Point mutations in a minibinder against a bacterial ABC transporter substrate-binding protein

The target was a bacterial ABC transporter substrate-binding protein: MSKFVVNTHGRLQEWIADSKGYFTDEGLDYVLTQHNLLTKDAPENFKASTAAASANQVSDNLNGAFQTFEKGRDASISCACHWTVNMAASADHGRLWGEAYSVSPCGIFVPPNSTIRKPEDLAGVDVHVGYQSGSHYTTIQALEPFMAADQIKLKFGGGPSDRVDQLLNGIAPAATLFGMQYYIMEQLGYRKIIDNTFMISGMIPEGIDLEDVRKYYRALRRAQADIDLMHQQYTHFYSNELPERHAKLVDVRRFGPGERIVFEPYSRAMYEDTHRWVEERHIFSEDKAGHGAYEDAVACPV

The starting design was a 78-residue minibinder: SEKLRKRRINAMIAMIEEGKYDIDSDELAESLKQLLSELRDHKITKAEAKARAEALNAEYGEDDPTVFEYVFSLINSL

Co-folded model of the target and the binder:
Amino acid sequence: MSKFVVNTHGRLQEWIADSKGYFTDEGLDYVLTQHNLLTKDAPENFKASTAAASANQVSDNLNGAFQTFEKGRDASISCACHWTVNMAASADHGRLWGEAYSVSPCGIFVPPNSTIRKPEDLAGVDVHVGYQSGSHYTTIQALEPFMAADQIKLKFGGGPSDRVDQLLNGIAPAATLFGMQYYIMEQLGYRKIIDNTFMISGMIPEGIDLEDVRKYYRALRRAQADIDLMHQQYTHFYSNELPERHAKLVDVRRFGPGERIVFEPYSRAMYEDTHRWVEERHIFSEDKAGHGAYEDAVACPV
Amino acid sequence: SEKLRKRRINAMIAMIEEGKYDIDSDELAESLKQLLSELRDHKITKAEAKARAEALNAEYGEDDPTVFEYVFSLINSL
């Protein structure tokens, strides 16, 4: 019987739950592993492209969050933006956990001296995002009210740490960043053009013990209450998630509470509206697009 | 601001030290870090830094083109 693998997901809740013994209190037999996909240097399966891209561009040569689910993740529950998890679950790469989701802070940032001051100024500007990742989808969604679809331009800049580097070195005129990288950019005085918070869902493998997943989330509910009460006591955990080059630039004690877990159902309407939204924009090739029904794709459906 | 300028330059030095750009030549890596350190400390001007980066690019750029794109972008945006 293998242990439940807890990934830290670049957020405070897992660190708090581990540190305070909440997983053990729930009777979860687990091991903690650090998140490397979205909070440190991008792994080899997250590749940047220097080429400009259209918002609906599909590429066989790029890797992003969706591709990590195609290849499989090692954690017993793996979190990513709800668009990615929806599409991966509908394509039978695991099941979306139906009893909780979370919300991440996210923004489109430009340099302090940029002439870009409002969302309309981003028309035709290469916004750096991750391929088929939360920053990809939320950028399209955030800009659609302000410009024509063909004016939404992207560059697939790899993982969040790479995109911070691209803003710092001037390669990126704009980048979409979330979680800890959102706070990095705020603290360094980069201009936020849009605050475009987005939803995150958890993916579980076929055959996992659902009671272990419930133990995991009961422990995280306690950690979330600790964050809600006084998150400043826990901001030191952010230092475990940042590459040293970024940690040296900031004071993590000034960071906000980060991603917030919502212990509410992921509904059929959420599933179907999200799936339709992605399909209408042709962000996936036909051979990768999933069509799984809510009841099959979502664990513990409502 | 001068604080952000130094942080941006130091971040690039750190990326070179961390091997992020896959620079094949130890001599090039040290030359770029020295160039960036002198620029950070105002020992050379932006124009002098650009000229030195151009000379290094002429010598090494065939093998390491990505690092020079980032170095020029940084210098030009300072």
């Amino acid at each position: 019987m293998s242990k439940f693998v807890v990934n830290t997901h670049g957020r405070l809740q897992e660190w708090i739950a581990d540190s305070k013994g909440y997983f053990t209190d729930e009777g979860l037999d687990y091991v903690l592993t650090q998140h490397n996909l979205l909070t440190k240097d991008a792994p080899e399966n997250f590749k940047a492209s220097t080429a400009a891209a259209s918002a609906n561009q599909v590429s066989d040569n790029l890797n992003g969050a969706f591709q990590t689910f195609e290849k499989g993740r090692d954690a017993s529950i793996s979190c990513a933006c709800h668009w990615t998890v929806n599409m991966a679950a509908s394509a039978d790469h695991g099941r979306l956990w139906g009893e909780a989701y979370s919300v991440s802070p996210c923004g489109i940032f430009v340099p302090p001296n940029s002439t870009i001051r409002k969302p309309e100024d981003l028309a035709g500007v290469d916004v750096h995002v991750g391929y088929q990742s939360g920053s990809h989808y939320t950028t399209i969604q955030a800009l659609e009210p302000f410009m024509a679809a063909d004016q939404i331009k992207l560059k697939f800049g790899g993982g969040p740490s790479d995109r911070v580097d691209q803003l710092l070195n001037g390669i990126a005129p704009a980048a979409t960043l979330f979680g800890m990288q959102y706070y990095i950019m705020e603290q360094l005085g980069y201009r936020k053009i849009i605050d475009n918070t987005f939803m995150i869902s958890g993916m579980i493998p076929e055959g996992i013990d659902l009671e272990d997943v419930r133990k995991y989330y009961r422990a995280l509910r306690r950690a979330q209450a600790d964050i809600d009460l006084m998150h400043q006591q826990y901001t030191h955990f952010y230092s475990n998630e940042l590459p040293e080059r970024h940690a040296k630039l900031v004071d993590v004690r000034r960071f906000g509470p980060g991603e917030r877990i919502v212990f509410e159902p992921y509904s059929r309407a959420m599933y179907e509206d999200t799936h339709r939204w992605v399909e209408e924009r042709h962000i996936f090739s036909e051979d990768k697009a999933g069509h799984g029904a809510y009841e099959d794709a979502v664990a513990c459906p409502v | 601001s001068e604080k952000l300028r130094k942080r941006r330059i130091n971040a690039m030095i750190a990326m070179i030290e961390e091997g992020k750009y896959d620079i094949d030549s130890d001599e090039l890596a040290e030359s770029l870090k020295q160039l960036l350190s002198e620029l950070r400390d105002h020992k050379i001007t932006k124009a002098e830094a650009k000229a030195r980066a151009e000379a290094l690019n002429a010598e090494y750029g065939e093998d390491d083109p990505t690092v020079f794109e980032y170095v020029f972008s940084l210098i030009n945006s300072l």

The site centred on a target helix carrying Asp162, Asp165, Gln166, Leu168 and Asn169, and on the loop that followed it through Gly170 and Ile171. The target's Pro112, Leu188, Tyr190 and Leu249 offered largely nonpolar surface, and its Arg245 added a positive charge. The binder laid helix 1 along this face, from Leu4 to Glu18, while helix 4 met the target's Asn169 to Ile171.

All structures and binding effects described here came from computation, and none was measured. Each mutant was made from the incumbent, the best design up to that point, and compared with it.

The first mutant carried Glu69→Thr in binder helix 4, where the glutamate had rested against the target's Ile171. It scored far below the starting design, which remained the incumbent. The mutant could not be placed on the target with confidence, so there were no new contacts to read. A short, β-branched threonine may have lacked the reach of glutamate, or it may have suited the helix less well.

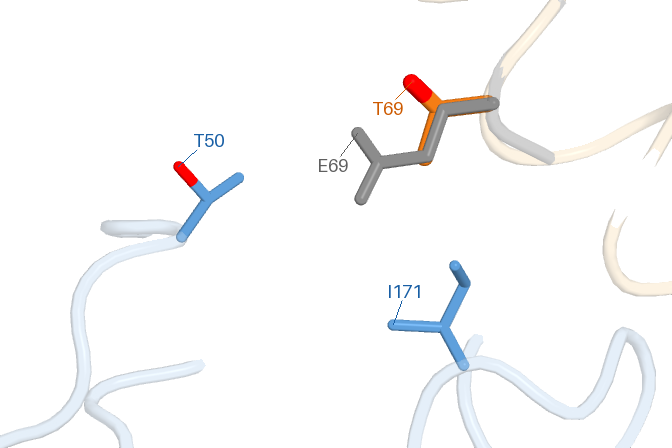
Glu69→Thr overlaid on the earlier pose near target Thr50 and Ile171, with the old side chain in gray, the new one in orange and target residues in blue. Only one of the repeated predictions is pictured each time, with dashes for its possible hydrogen bonds; a bond that most other predictions lack is treated as absent in the text.

Ser73→Asn lay one turn further along the same helix. The binder's serine had touched the target's Ile171 and hydrogen-bonded to the backbone of Asn169, Gly170 and Ile171. This mutant also scored far below the incumbent and was set aside. No reliable complex emerged. Asparagine can form hydrogen bonds too, but its amide extends further than a serine hydroxyl and perhaps could not be accommodated so close to the target's main chain.

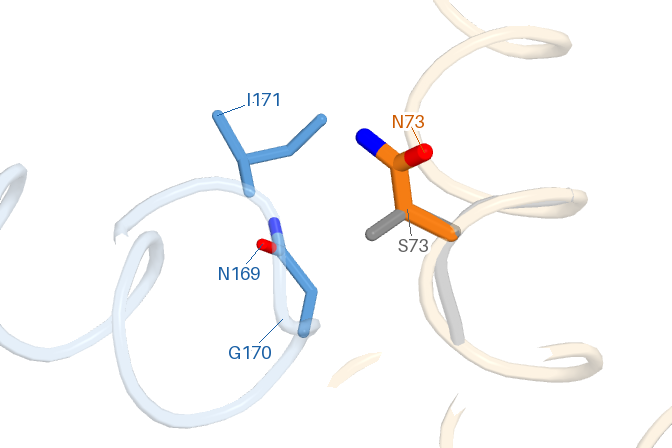
Ser73→Asn overlaid on the earlier pose, beside target Asn169, Gly170 and Ile171.

In the binder loop after helix 1, Tyr21→Phe removed the hydroxyl from a residue that had only grazed the target's Asn169. The mutant scored far above the starting design and became the incumbent. Phe21 made no persistent contact with the target, so the interface did not explain the gain. One possibility is that a wholly nonpolar ring settled better into the binder itself and steadied the presentation of its helices.

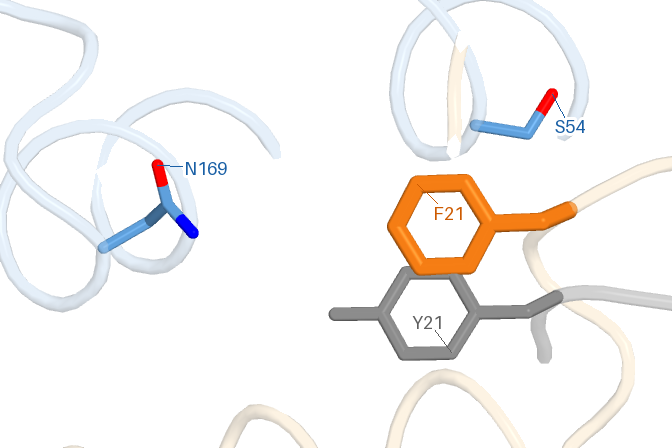
Tyr21→Phe, with target Ser54 and Asn169.

At the same position, Phe21→Lys exchanged that ring, which had no lasting partner on the target, for a flexible, charged chain. The result scored far below the incumbent, and Phe21 stayed. Lysine found no stable target contact either, but the binder shifted on the site and its Met12 came against the target's Asn169. The order of phenylalanine, tyrosine and lysine was not fully resolved, yet both more polar residues fared much worse than phenylalanine, suggesting a structural role for a hydrophobic side chain.

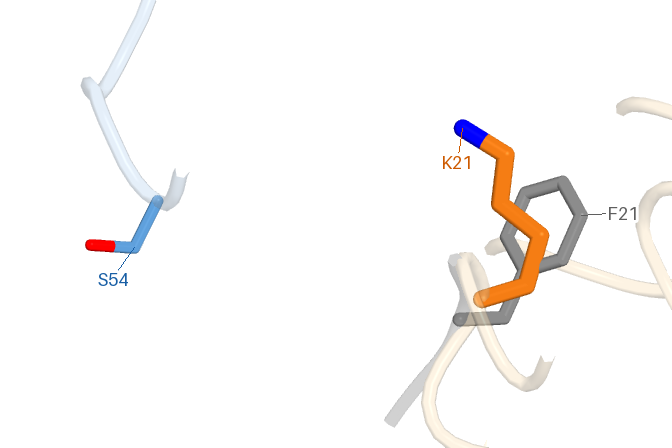
Phe21→Lys, with target Ser54.

Met15→Lys changed a residue in binder helix 1 that had lain against the target's Asp165. It scored far below the incumbent and was dropped. A salt bridge to the aspartate might have seemed likely, but the prediction gave no trustworthy pose. Methionine probably served as a neutral packing surface, and partly burying a charge in its place may have cost more in lost hydration than an ion pair could repay.

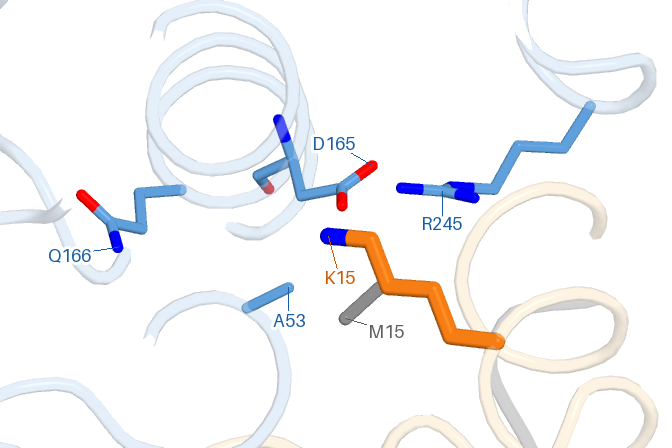
Met15→Lys overlaid on the earlier pose, among target Ala53, Asp165, Gln166 and Arg245.

A turn earlier in helix 1, Ala11→Val enlarged a binder residue that had just brushed the target's Leu168. This mutant scored above the incumbent and replaced it, so Val11 went forward together with Phe21. The valine packed against both Leu168 and Leu249 of the target, while the binder's Glu18 lost its packing against target Arg245 but kept the salt bridge. The added methyl groups likely filled a hydrophobic space between the leucines that alanine had left open.

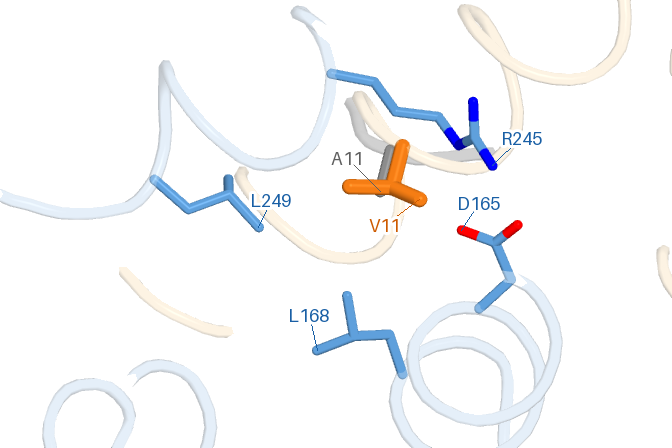
Ala11→Val, with target Asp165, Leu168, Arg245 and Leu249.

Next came Arg7→Met, also in binder helix 1. In the incumbent, the arginine leaned on the target's Leu249 and hydrogen-bonded to its backbone. The two designs scored about level, and Arg7 was retained. Methionine contacted the target's Leu188 and Leu249, but the hydrogen bond was gone, and the binder's Leu4 no longer met target Pro112. The gains and losses may have cancelled, or the arginine's polar end may have contributed little to begin with.

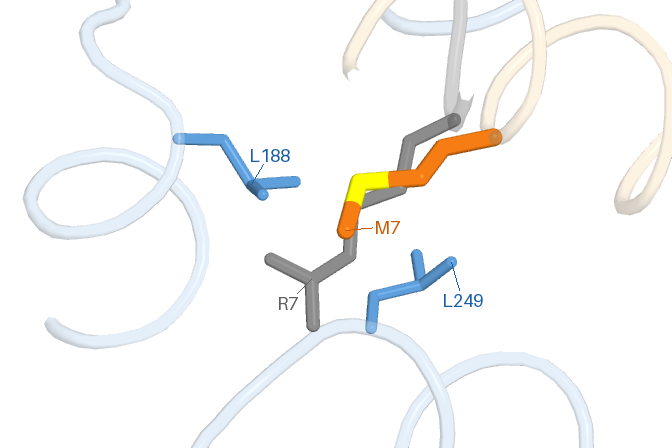
Arg7→Met, beside target Leu188 and Leu249.

Ser73→Val put a nonpolar side chain in binder helix 4. By this stage the serine hydrogen-bonded to the target's Asn169 and to the backbone of Ile171, against which it also packed. The mutant scored on a par with the incumbent and was not adopted. Valine lay against target Asn169, Gly170 and Ile171, and the binder's Asp22 gained a salt bridge to target Lys47, while binder Leu74 and Ser77 lost their contacts with Asn169. Apparently a compact side chain could sit here without the serine's hydrogen bonds.

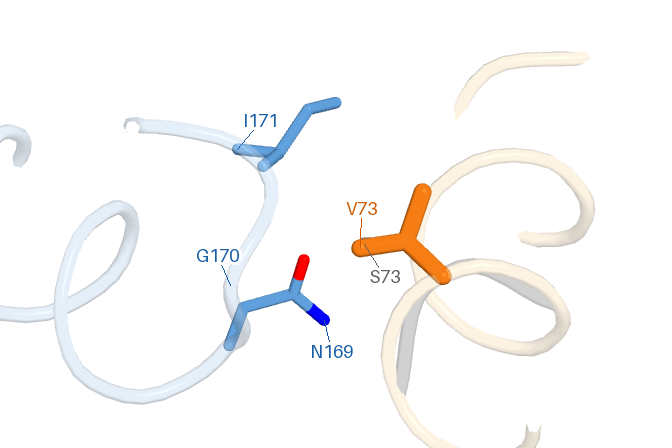
Ser73→Val near target Asn169, Gly170 and Ile171, with the old binder overlaid on the new pose.

Near the binder's N terminus, Leu4→Val shortened a side chain that had packed against the target's Pro112 and Tyr190. It scored below the incumbent, which kept its leucine. Valine held no consistent target contact. Elsewhere, binder Glu18 and Lys20 gained packing against target Arg245, whereas binder Arg8 lost its packing against target Leu168, and binder Leu74 and Ser77 came away from target Asn169. The likeliest reading was that valine could not reach the proline and tyrosine rings, leaving this end of the helix less well anchored.

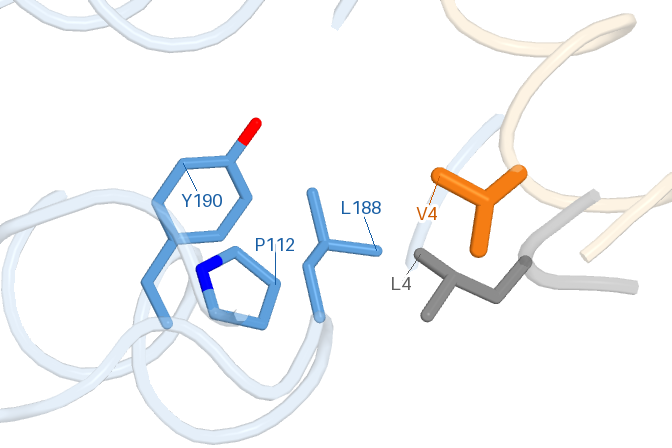
Leu4→Val, with target Pro112, Leu188 and Tyr190.

Leu4→Ile kept the volume of the binder side chain that met target Pro112 and Tyr190, but moved its branch point. Again the mutant scored below the incumbent, and Leu4 remained. Isoleucine made only a glancing contact with the target's Leu188. Hydrophobic bulk alone therefore seemed insufficient. Valine and isoleucine both branch at the β carbon, whereas leucine branches one carbon further out, which probably placed its methyl groups where the rings could meet them.

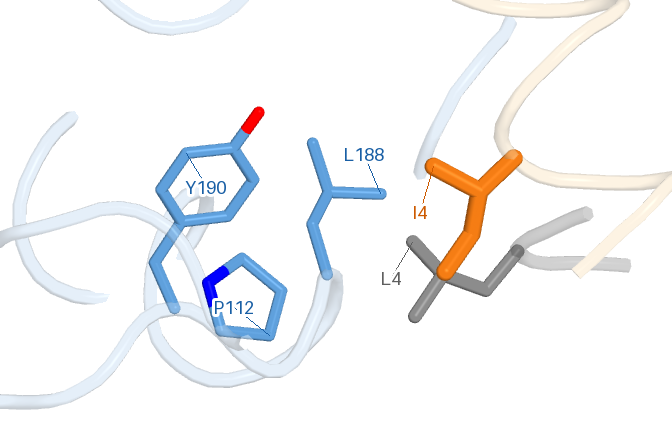
Leu4→Ile, with target Pro112, Leu188 and Tyr190.

Ser73→Thr added a methyl group to the binder serine that hydrogen-bonded to target Asn169 and Ile171. It scored about the same as the incumbent, which stood. Threonine packed against the target's Gly170 and Ile171 but, despite its hydroxyl, did not reproduce the hydrogen bonds. Binder Leu74 and Ser77 also lost their contacts with target Asn169. As with valine, close packing by a small residue appeared to be enough.

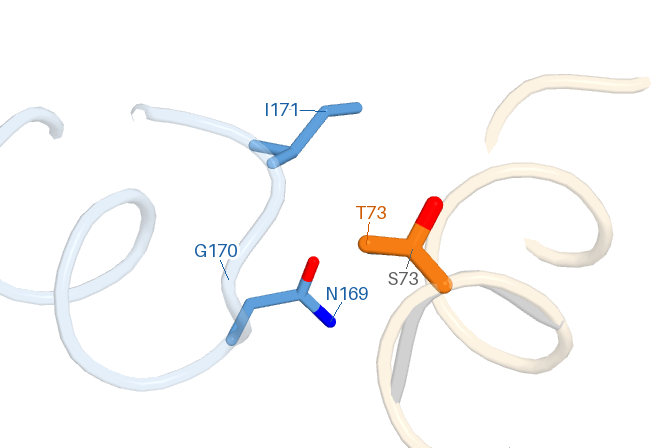
Ser73→Thr near target Asn169, Gly170 and Ile171, with the old binder overlaid on the new pose.

At the neighbouring binder position, Leu74→Trp replaced a leucine that had rested on the target's Asn169. The mutant scored far below the incumbent and was discarded. Its placement on the target was too uncertain to interpret. Other mutants had lost the leucine's contact without an evident penalty, so the more plausible cause was the large indole ring, which may have crowded either the interface or the binder's own helices.

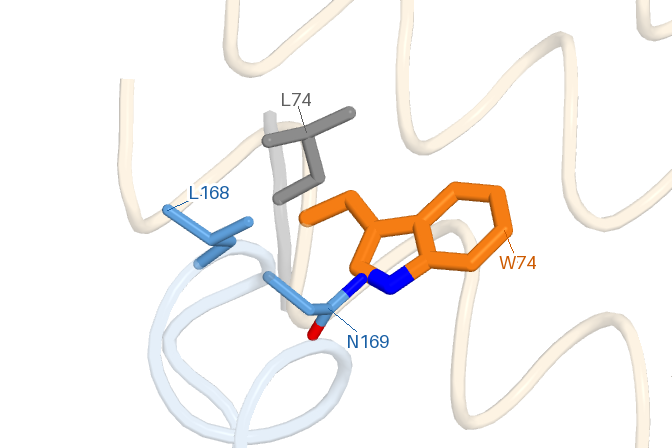
Leu74→Trp overlaid on the earlier pose, beside target Leu168 and Asn169.

Toward the end of binder helix 4, Ser77→Asn altered a residue that had hydrogen-bonded to the backbone of target Asn169. It scored neither clearly above nor below the incumbent, so the serine was kept. Asparagine gave up that bond and lay against the target's Gly170 instead. A position so near the chain terminus probably had the freedom to accept either arrangement.

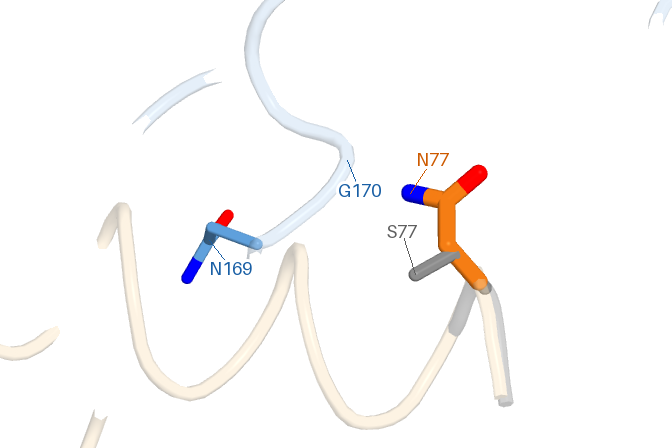
Ser77→Asn near target Asn169 and Gly170, with the old binder overlaid on the new pose.

Ser73→Ala removed the hydroxyl from the binder serine that bonded to target Asn169 and the Ile171 backbone. This mutant scored roughly even with the incumbent, and Ser73 stayed. Alanine retained only the packing against Ile171. With alanine, valine and threonine all tolerated, the hydrogen bonds looked dispensable. The earlier asparagine result more likely reflected the length or shape of its amide, although that mutation had been made in the starting design and the comparison was imperfect.

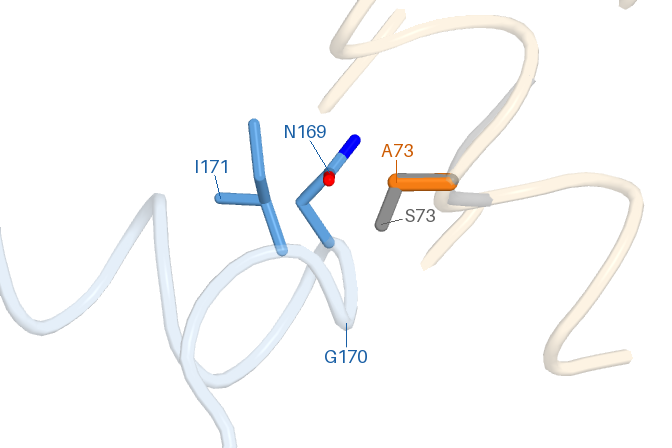
Ser73→Ala near target Asn169, Gly170 and Ile171, with the old binder overlaid on the new pose.

Arg7→Ala cut back the binder arginine that had packed against target Leu249 and bonded to its backbone. The mutant scored level with the incumbent and was not carried forward. Even alanine still touched Leu249. Taken with the methionine mutant, this suggested that neither length nor positive charge mattered much at this position.

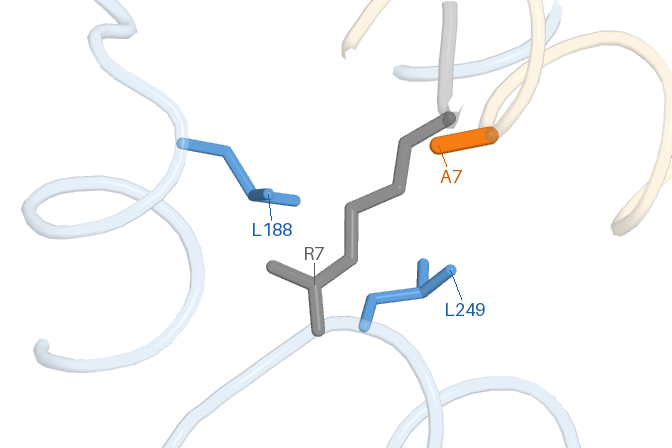
Arg7→Ala, beside target Leu188 and Leu249.

The best design of the series combined Tyr21→Phe with Ala11→Val. It scored far above the starting design, and its interface was predicted with confidence. Its sequence was: SEKLRKRRINVMIAMIEEGKFDIDSDELAESLKQLLSELRDHKITKAEAKARAEALNAEYGEDDPTVFEYVFSLINSL

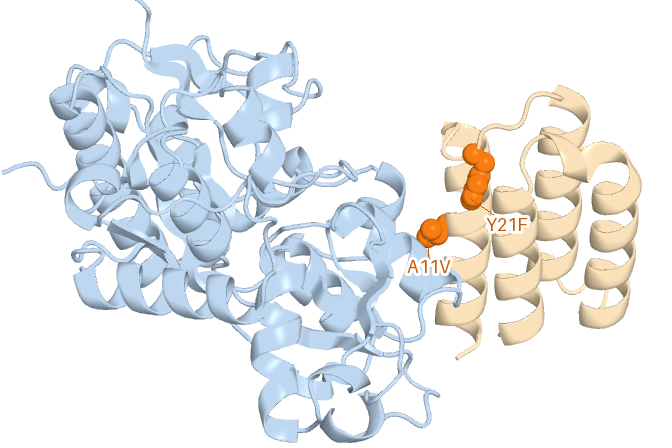
The whole final complex, with the target in pale blue, the binder in pale orange and the side chains that differ from the start, Val11 and Phe21, as orange spheres.

Against this target, the predictions favored well-fitted nonpolar side chains along binder helix 1: leucine at position 4 against target Pro112 and Tyr190, valine at 11 against Leu168 and Leu249, and methionine at 15 against Asp165. They also strongly favored phenylalanine at binder position 21, apparently for reasons other than direct contact. Around these, binder Arg8 bonded to the backbone of target Leu168 and Asn169, binder Ala14 and Glu18 met target Arg245, binder Lys20 paired with target Asp162, and binder Tyr70 lay across target Gln166, Asn169 and Ile171. None of those surrounding residues was mutated, so their individual worth remained untested.

On binder helix 4, the predictions favored a compact residue at position 73, with or without a hydroxyl, and keeping Glu69 and Leu74. Positions 7 and 77 tolerated the replacements tried. For predicted binding, the things to avoid in the binder were β-branched residues at 4, lysine at 15, lysine or tyrosine at 21, threonine at 69, asparagine at 73 and the bulk of tryptophan at 74.